Designing a nanobody against a Leptospira DUF3630 family protein

Target, the DUF3630 family protein from Leptospira: MLNKYMEVIISSKSDLVTFNLVAKLLLQNFEIEFISKTNGLDQSYYDFIFQKNKYTLHREHFIGISLLYEIENEDIVQLVKKIKNNILE

Starting nanobody (both chains are numbered sequentially): QVQLVEYGGGSVQAGGYLRLSCVASGSLSIFISVGWYRQAPGKERELVASIRSSGRTGYADSVKGRFTISRDNAKNTVYLQMNSLKPEDTAVYYCAAYRPGPGYTIYWGQGTQVTVSS

This is the structural model for those sequences.
Amino acid sequence: MLNKYMEVIISSKSDLVTFNLVAKLLLQNFEIEFISKTNGLDQSYYDFIFQKNKYTLHREHFIGISLLYEIENEDIVQLVKKIKNNILE
Amino acid sequence: QVQLVEYGGGSVQAGGYLRLSCVASGSLSIFISVGWYRQAPGKERELVASIRSSGRTGYADSVKGRFTISRDNAKNTVYLQMNSLKPEDTAVYYCAAYRPGPGYTIYWGQGTQVTVSS
Repeated sequence: MLNKYMEVIISSKSDLVTFNLVAKLLLQNFEIEFISKTNGLDQSYYDFIFQKNKYTLHREHFIGISLLYEIENEDIVQLVKKIKNNILE
Repeated sequence: QVQLVEYGGGSVQAGGYLRLSCVASGSLSIFISVGWYRQAPGKERELVASIRSSGRTGYADSVKGRFTISRDNAKNTVYLQMNSLKPEDTAVYYCAAYRPGPGYTIYWGQGTQVTVSS
């Protein structure tokens, strides 16, 4: 559970197809599993742990898709780079 | 348990303005976003505007340029400034605050009526 968080923007698209593509890319390219998955009408929250840090892949209608995290770390760069390189192609 | 209360609803003529307030009983810092929804008679509740804890905002196309969402963390309040109101904006307006975590939690206000007459 994130009690406070920082945000990195992944995409301005907020549709579920794009969100699920991003989720799939994370599963395919990193050793993670989603420990919680919640989908609502306007928001989605997929929680995972990577290299001992907790993250949330978040979708909010009209805003976009973001990666949420509590602790600044170097792993955020590789997560974001992999996702963005693949959703822009 | 956080409670949200909406204020500022009322009746106005088309072209008028209103400012809605959503006051939280606790700190807004626990929420990733706070949004304004509306529900007109016979229609489904729809998202109108949202503001992230980062300050980023998003708007439905039907209100872009007319409505502005903002937040005041010191007062635990989120505002919706509604300008150039149209009869189509008539609805009950609800605020919702989203707390992330396992199975994320949504807190809803009880709603405030906005009526725009031509």

Every structure here, and every gain, loss or tie in binding, is computed rather than measured.

The starting nanobody is the first parent sequence. Its Tyr59 (CDR2) grazes target Phe62, and its Tyr98 (CDR3) rests against target Gln43. Do Y59V and Y98R raise predicted binding?

Result: They don't; it is about flat, and the parent stays. Val59 still grazes Phe62, while Arg98 keeps the Gln43 contact and adds a salt bridge to target Asp42. An extra charge pair need not bring a net gain.

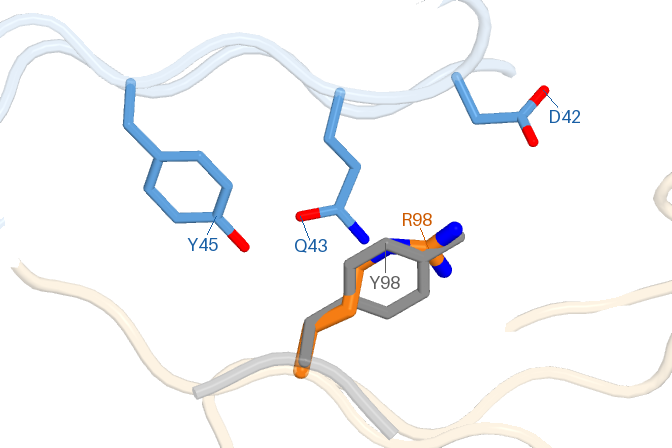
Y98R with target Asp42, Gln43 and Tyr45, showing the old side chain in gray, the new in orange and target residues in blue. In every panel, a dashed line is a polar contact in that particular model; only those that persist from model to model count as bonds in the text.

Binder Ile32 (CDR1) packs against target His58 and Leu68. In CDR2, Arg56 lies on target Ile9 and Gly58 brushes target Phe62 and Ile63. Should you expect I32Y, R56W and G58L to boost binding?

Result: No, expect a steep decline. No reliable bound structure emerges. Three larger side chains may crowd the interface, though none can be singled out.

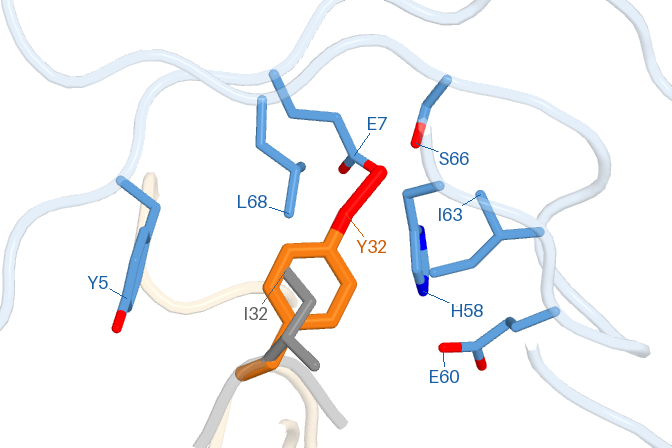
I32Y with target Tyr5, His58 and Leu68.

Binder Ser33 (CDR1) hydrogen-bonds to target Gln43 and Glu60, and binder Ser50 (CDR2) also bonds to Glu60. S33Y with S50N: keep or toss?

Result: Toss; predicted binding worsens sharply, and the docking is uncertain. Asparagine can still donate a hydrogen bond, so the likelier culprit is a tyrosine too bulky for Ser33's place.

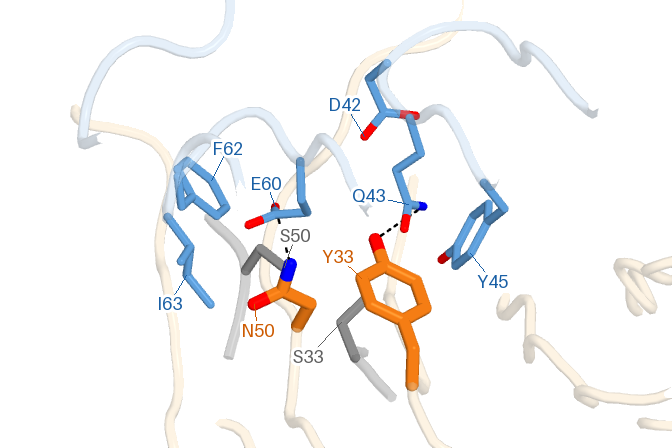
S33Y and S50N with target Gln43, Glu60 and Ile63.

Binder Ile30 (CDR1) has no lasting contact. In CDR2, Arg52 forms salt bridges with target Glu7 and Glu60, hydrogen-bonds to His58 and touches Ile63, while Ser54 bonds to target Glu7. What's the binding verdict on I30S, R52Y and S54G?

Result: Unfavorable: much weaker predicted binding, with no dependable placement. A rigid ring may fit poorly at 52, and glycine lacks Ser54's hydroxyl; either could contribute.

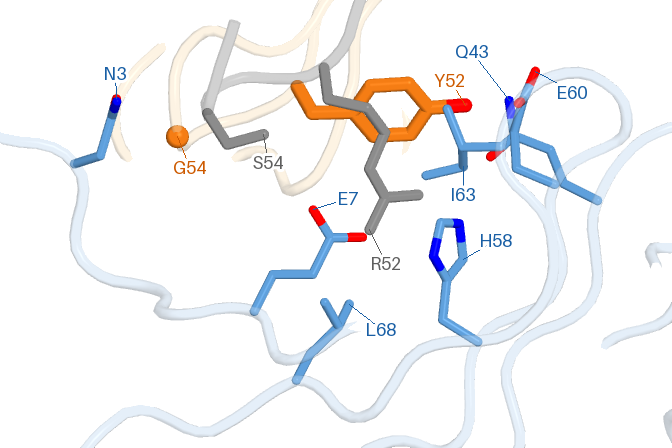
R52Y and S54G with target Glu7, His58 and Glu60.

Binder Gly58 skims target Phe62 and Ile63, while in CDR3 Tyr98 meets target Gln43 and Pro100 meets target Tyr5. Are G58T, Y98I and P100K expected to increase affinity?

Result: No; a large decrease is expected, and the complex is unresolved. Replacing a glycine and a proline may disturb both loops, but the effects cannot be separated.

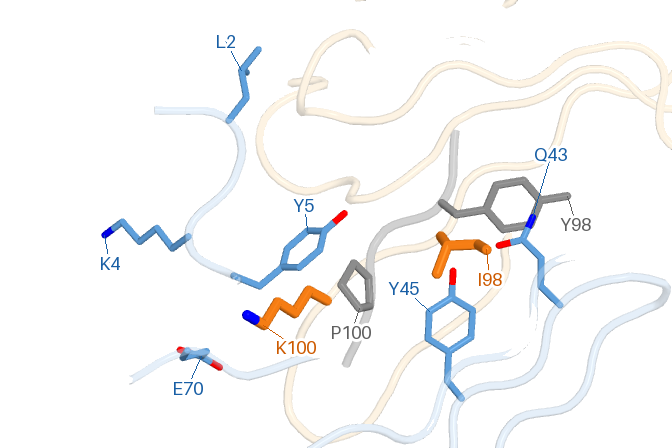
P100K and Y98I with target Tyr5, Gln43 and Tyr45.

Binder Ile30 makes no stable contact, Tyr59 grazes target Phe62, and Gly101 (CDR3) brushes target Met1 and Asp47. Do I30L, Y59F and G101K raise predicted binding?

Result: They don't; it barely moves, and the parent stays. Leu30 skims target Leu2 and Asn3, Phe59 target Phe62, and Lys101 target Asn3, Tyr5 and Lys54. Such glancing contacts suggest tolerant positions at the rim.

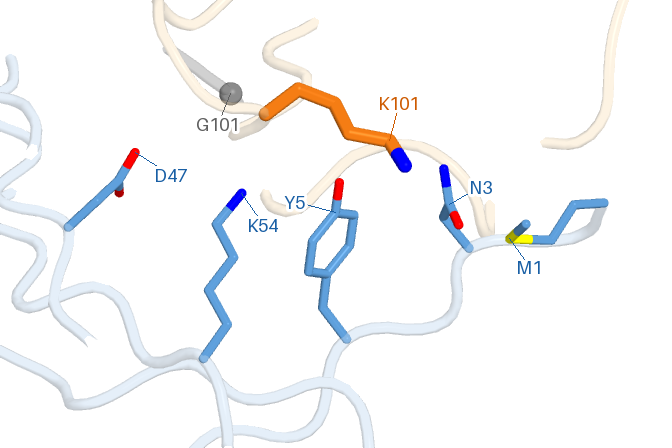
G101K with target Asn3, Tyr5, Asp47 and Lys54.

Binder Ile32 leans on target His58 and Leu68, Arg56 on target Ile9, and Tyr104 (CDR3) on target Tyr45. Should you expect I32T, R56Q and Y104I to boost binding?

Result: No, expect a large drop, with no trustworthy binding mode. Every replacement is smaller, so lost packing is a plausible shared cause.

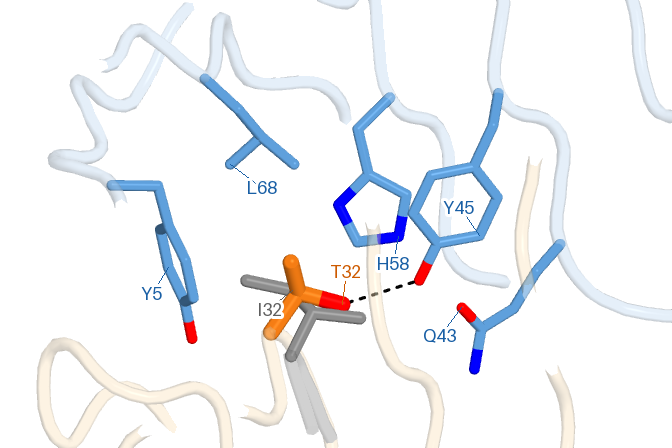
I32T with target Tyr45, His58 and Leu68.

Binder Arg52 pairs with target Glu7 and Glu60 and also contacts His58 and Ile63. R52L alone: keep or toss?

Result: Keep; predicted binding improves, making this the new parent. Leu52 packs against target His58, Glu60 and Ile63. Binder Ile32 gains contact with target Thr56, Ser50 packs on Glu60 and Ser53 meets Tyr5, while the binder's Ser33 loses target Gln43 and its Pro100 loses Tyr5. Burying arginine's charge may cost more than its salt bridges repay, whereas leucine fills the space without that penalty.

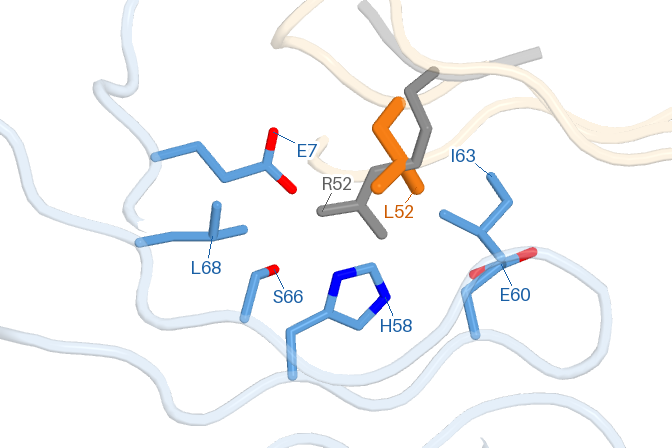
R52L with target Glu7, His58, Glu60 and Ile63.

Binder Leu52 sits against target His58, Glu60 and Ile63. Binder Arg56 now forms a salt bridge with target Glu7 besides touching Ile9. What's the verdict on L52D with R56F?

Result: Unfavorable: far weaker predicted binding, without a credible complex. Aspartate would bring negative charge near the target's glutamates just as the positive Arg56 disappears.

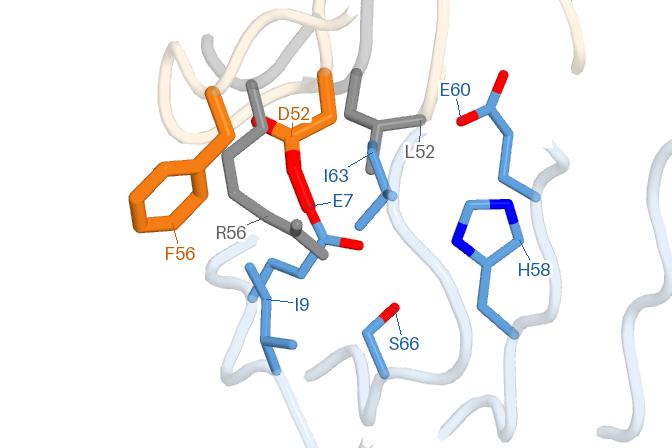
L52D and R56F with target Glu7, Ile9 and Glu60.

Binder Ile32 now nestles against target Tyr45, Thr56 and Leu68. Is I32Q expected to increase affinity?

Result: No; little change is expected, and the parent stays. Gln32 packs against target Tyr5 and Leu68, apparently trading one set of contacts for a comparable one. This position need not be strictly hydrophobic.

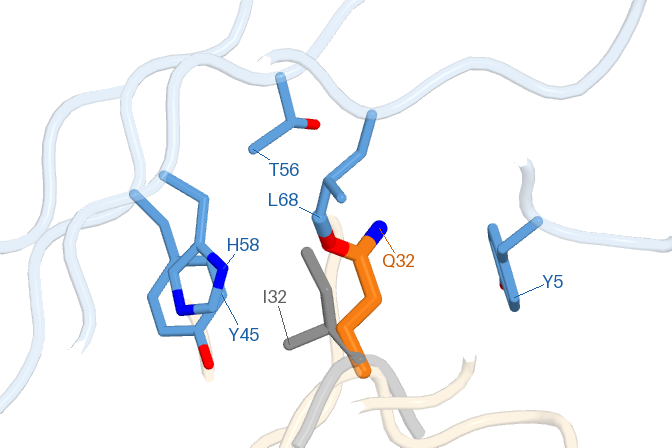
I32Q with target Tyr5, Tyr45, Thr56 and Leu68.

Binder Ser33 hydrogen-bonds to target Glu60, while Tyr98 bonds to target Gln43 and packs against it and Tyr45. Do S33A and Y98Q raise predicted binding?

Result: They don't; they lower it greatly, leaving the docking uncertain. Alanine cannot replace the serine's hydrogen bond, and glutamine offers less packing surface than tyrosine. Either loss may matter.

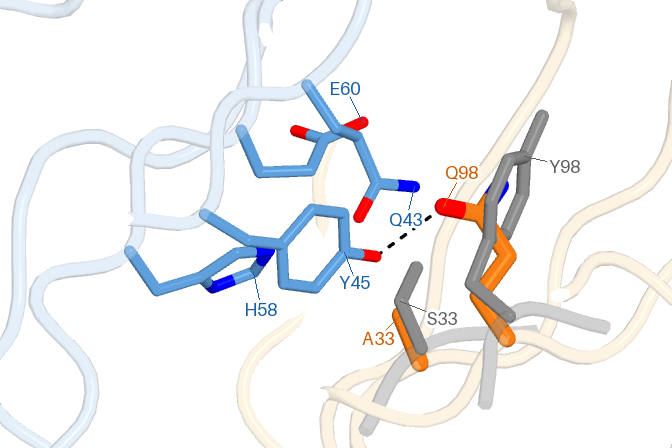
Y98Q and S33A with target Gln43, Tyr45 and Glu60.

Binder Leu52 contacts target His58, Glu60 and Ile63, while Gly101 skims target Ser36, Asp47 and Lys54. Should you expect L52M and G101D to boost binding?

Result: No, expect no real change; the parent stays. Met52 keeps leucine's partners, and small gains and losses occur elsewhere. Asp101 forms a salt bridge with target Lys54 but lies near the like-charged Asp47, so attraction and repulsion may cancel.

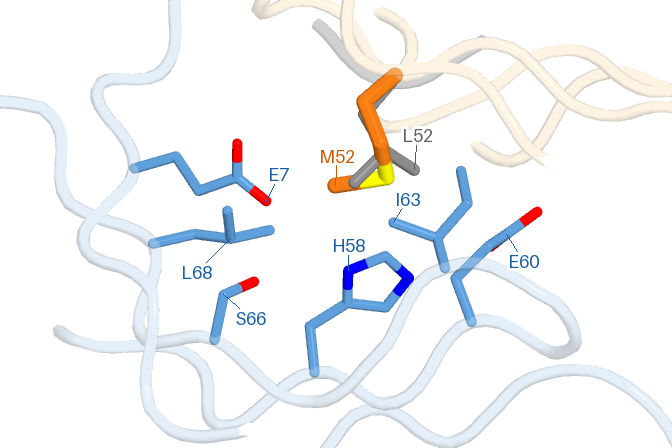
L52M with target His58, Glu60 and Ile63.

Binder Gly58 only brushes target Phe62 and Ile63. G58P: keep or toss?

Result: Toss; predicted binding worsens drastically, with no reliable bound structure. Such light contacts do not explain this. Since the leucine and threonine variants also fare badly, albeit alongside other mutations, the site may need glycine's small size or backbone freedom.

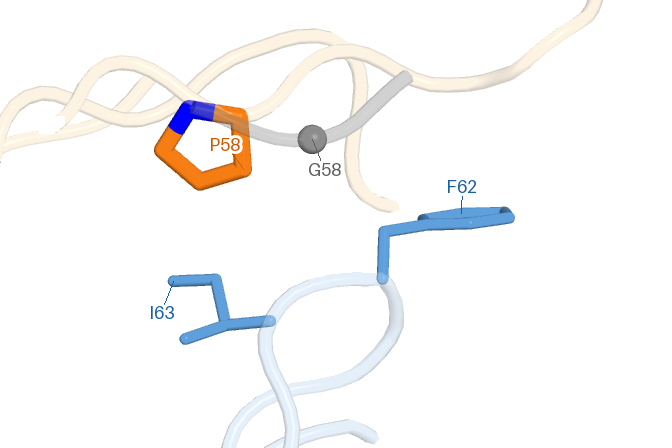
G58P with target Phe62 and Ile63.

Binder Arg56 engages target Glu7 and Ile9, and Tyr104 lies against target Thr38 and Tyr45. What's the verdict on R56A with Y104N?

Result: Unfavorable: much weaker predicted binding and no dependable placement. Removing a salt bridge and an aromatic ring together probably loosens two separate parts of the interface.

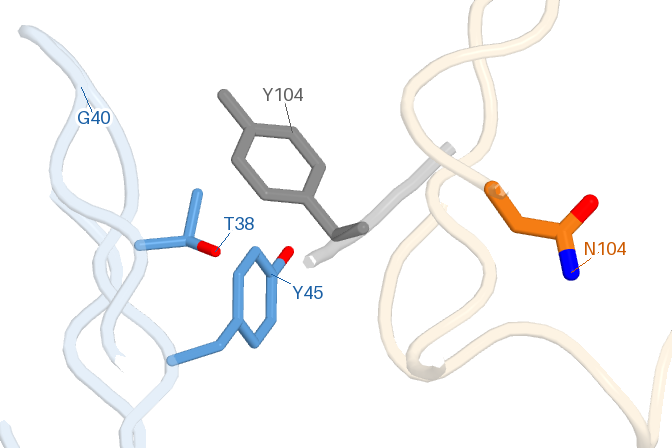
Y104N, laid onto the parent's pose, with target Thr38, Gly40 and Tyr45.

Binder Ile32 touches target Tyr45, Thr56 and Leu68, and Leu52 touches target His58, Glu60 and Ile63. Are I32P and L52T expected to increase affinity?

Result: No; a large decrease is expected, and the complex is unresolved. Proline may distort CDR1, and threonine may underfill the space that leucine or methionine occupies.

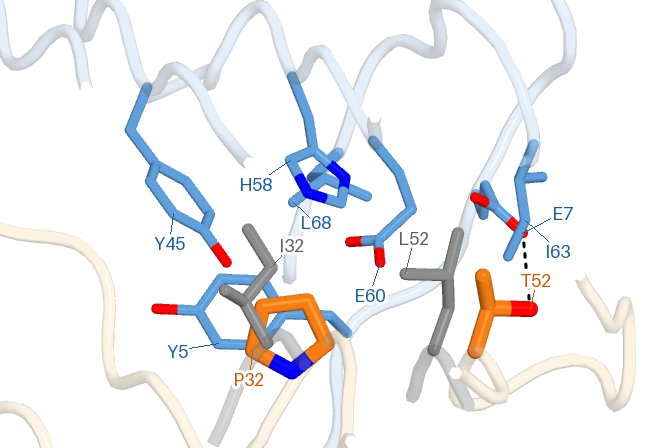
L52T and I32P with target Tyr45, His58, Glu60 and Leu68.

Binder Ile32 rests on target Tyr45, Thr56 and Leu68, Ser50 bonds to target Glu60, and Tyr104 meets target Thr38 and Tyr45. Do I32V, S50N and Y104W raise predicted binding?

Result: They do, and all three enter the parent. Trp104 spreads over target Tyr5, Thr38, Tyr45 and Thr56, hydrogen-bonding to Asp47 and, through its backbone, to Thr38. Val32 touches target Tyr5. Asn50 keeps the Glu60 bond, packs against target Ile63 and bonds to the backbone of His61. The larger ring and added hydrogen bonds plausibly help, though no mutation is isolated. Asn50's presence here points further toward S33Y as the earlier problem.

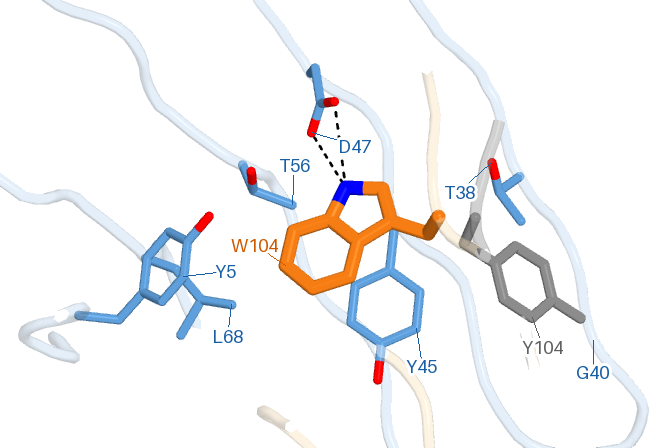
Y104W with target Tyr5, Thr38, Tyr45, Asp47 and Thr56.

Binder Ile30 still has no regular partner, and Pro100 again rests on target Tyr5. Should you expect I30S and P100Y to boost binding?

Result: Yes, a boost is predicted, and both are kept. Tyr100 packs against target Lys54 and hydrogen-bonds to it, while binder Val32 gains target Tyr45. A tyrosine can meet both lysine's carbon chain and its charged tip. Ser30 makes no steady contact, so Tyr100 is the likelier, though unproven, contributor.

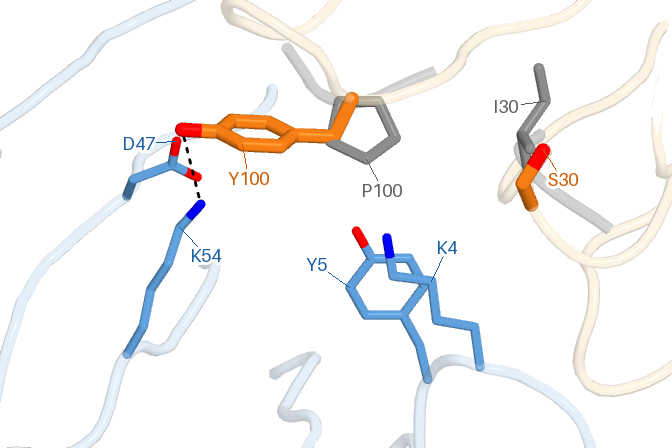
P100Y and I30S with target Tyr5, Asp47 and Lys54.

The best design carries I30S, I32V, S50N, R52L, P100Y and Y104W. It is predicted to bind far better than the start, with a confidently modelled interface: QVQLVEYGGGSVQAGGYLRLSCVASGSLSSFVSVGWYRQAPGKERELVANILSSGRTGYADSVKGRFTISRDNAKNTVYLQMNSLKPEDTAVYYCAAYRYGPGWTIYWGQGTQVTVSS

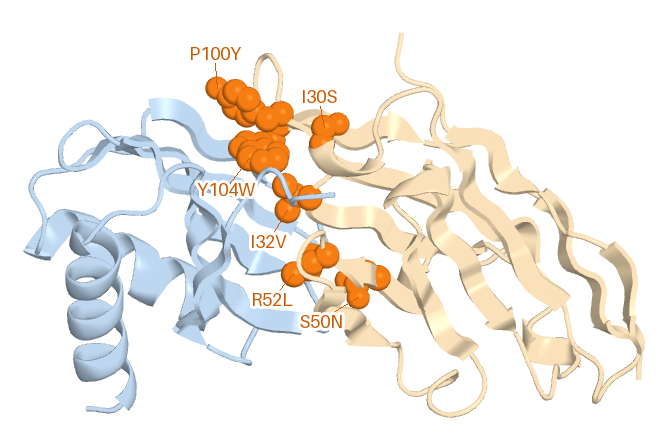
The final complex, with the target pale blue, the binder pale orange and side chains that differ from the start as orange spheres.

Against this target, the predictions favor a medium-sized nonpolar residue, leucine or methionine, at binder position 52, over target His58, Glu60 and Ile63. Around it they favor polar partners for the target's acids: binder Ser33 and Asn50 for Glu60, Ser54 and Arg56 for Glu7, and framework Tyr37 for Asp42. Framework Leu47 and Ala60, never varied, cover target Phe62.

In CDR3 they favor aromatics: Trp104 across target Tyr5, Thr38, Tyr45 and Thr56, Tyr100 at target Lys54, and Tyr98 at target Gln43 and Tyr45, though arginine is tolerated at 98. Binder position 32 accepts valine, isoleucine or glutamine, while 30, 59 and 101 appear forgiving.

The predictions argue against replacing binder Gly58, Ser33 or Arg56, shrinking position 104, or putting aspartate, threonine or tyrosine at 52. Most of these warnings come from combined mutations; only G58P is tested alone.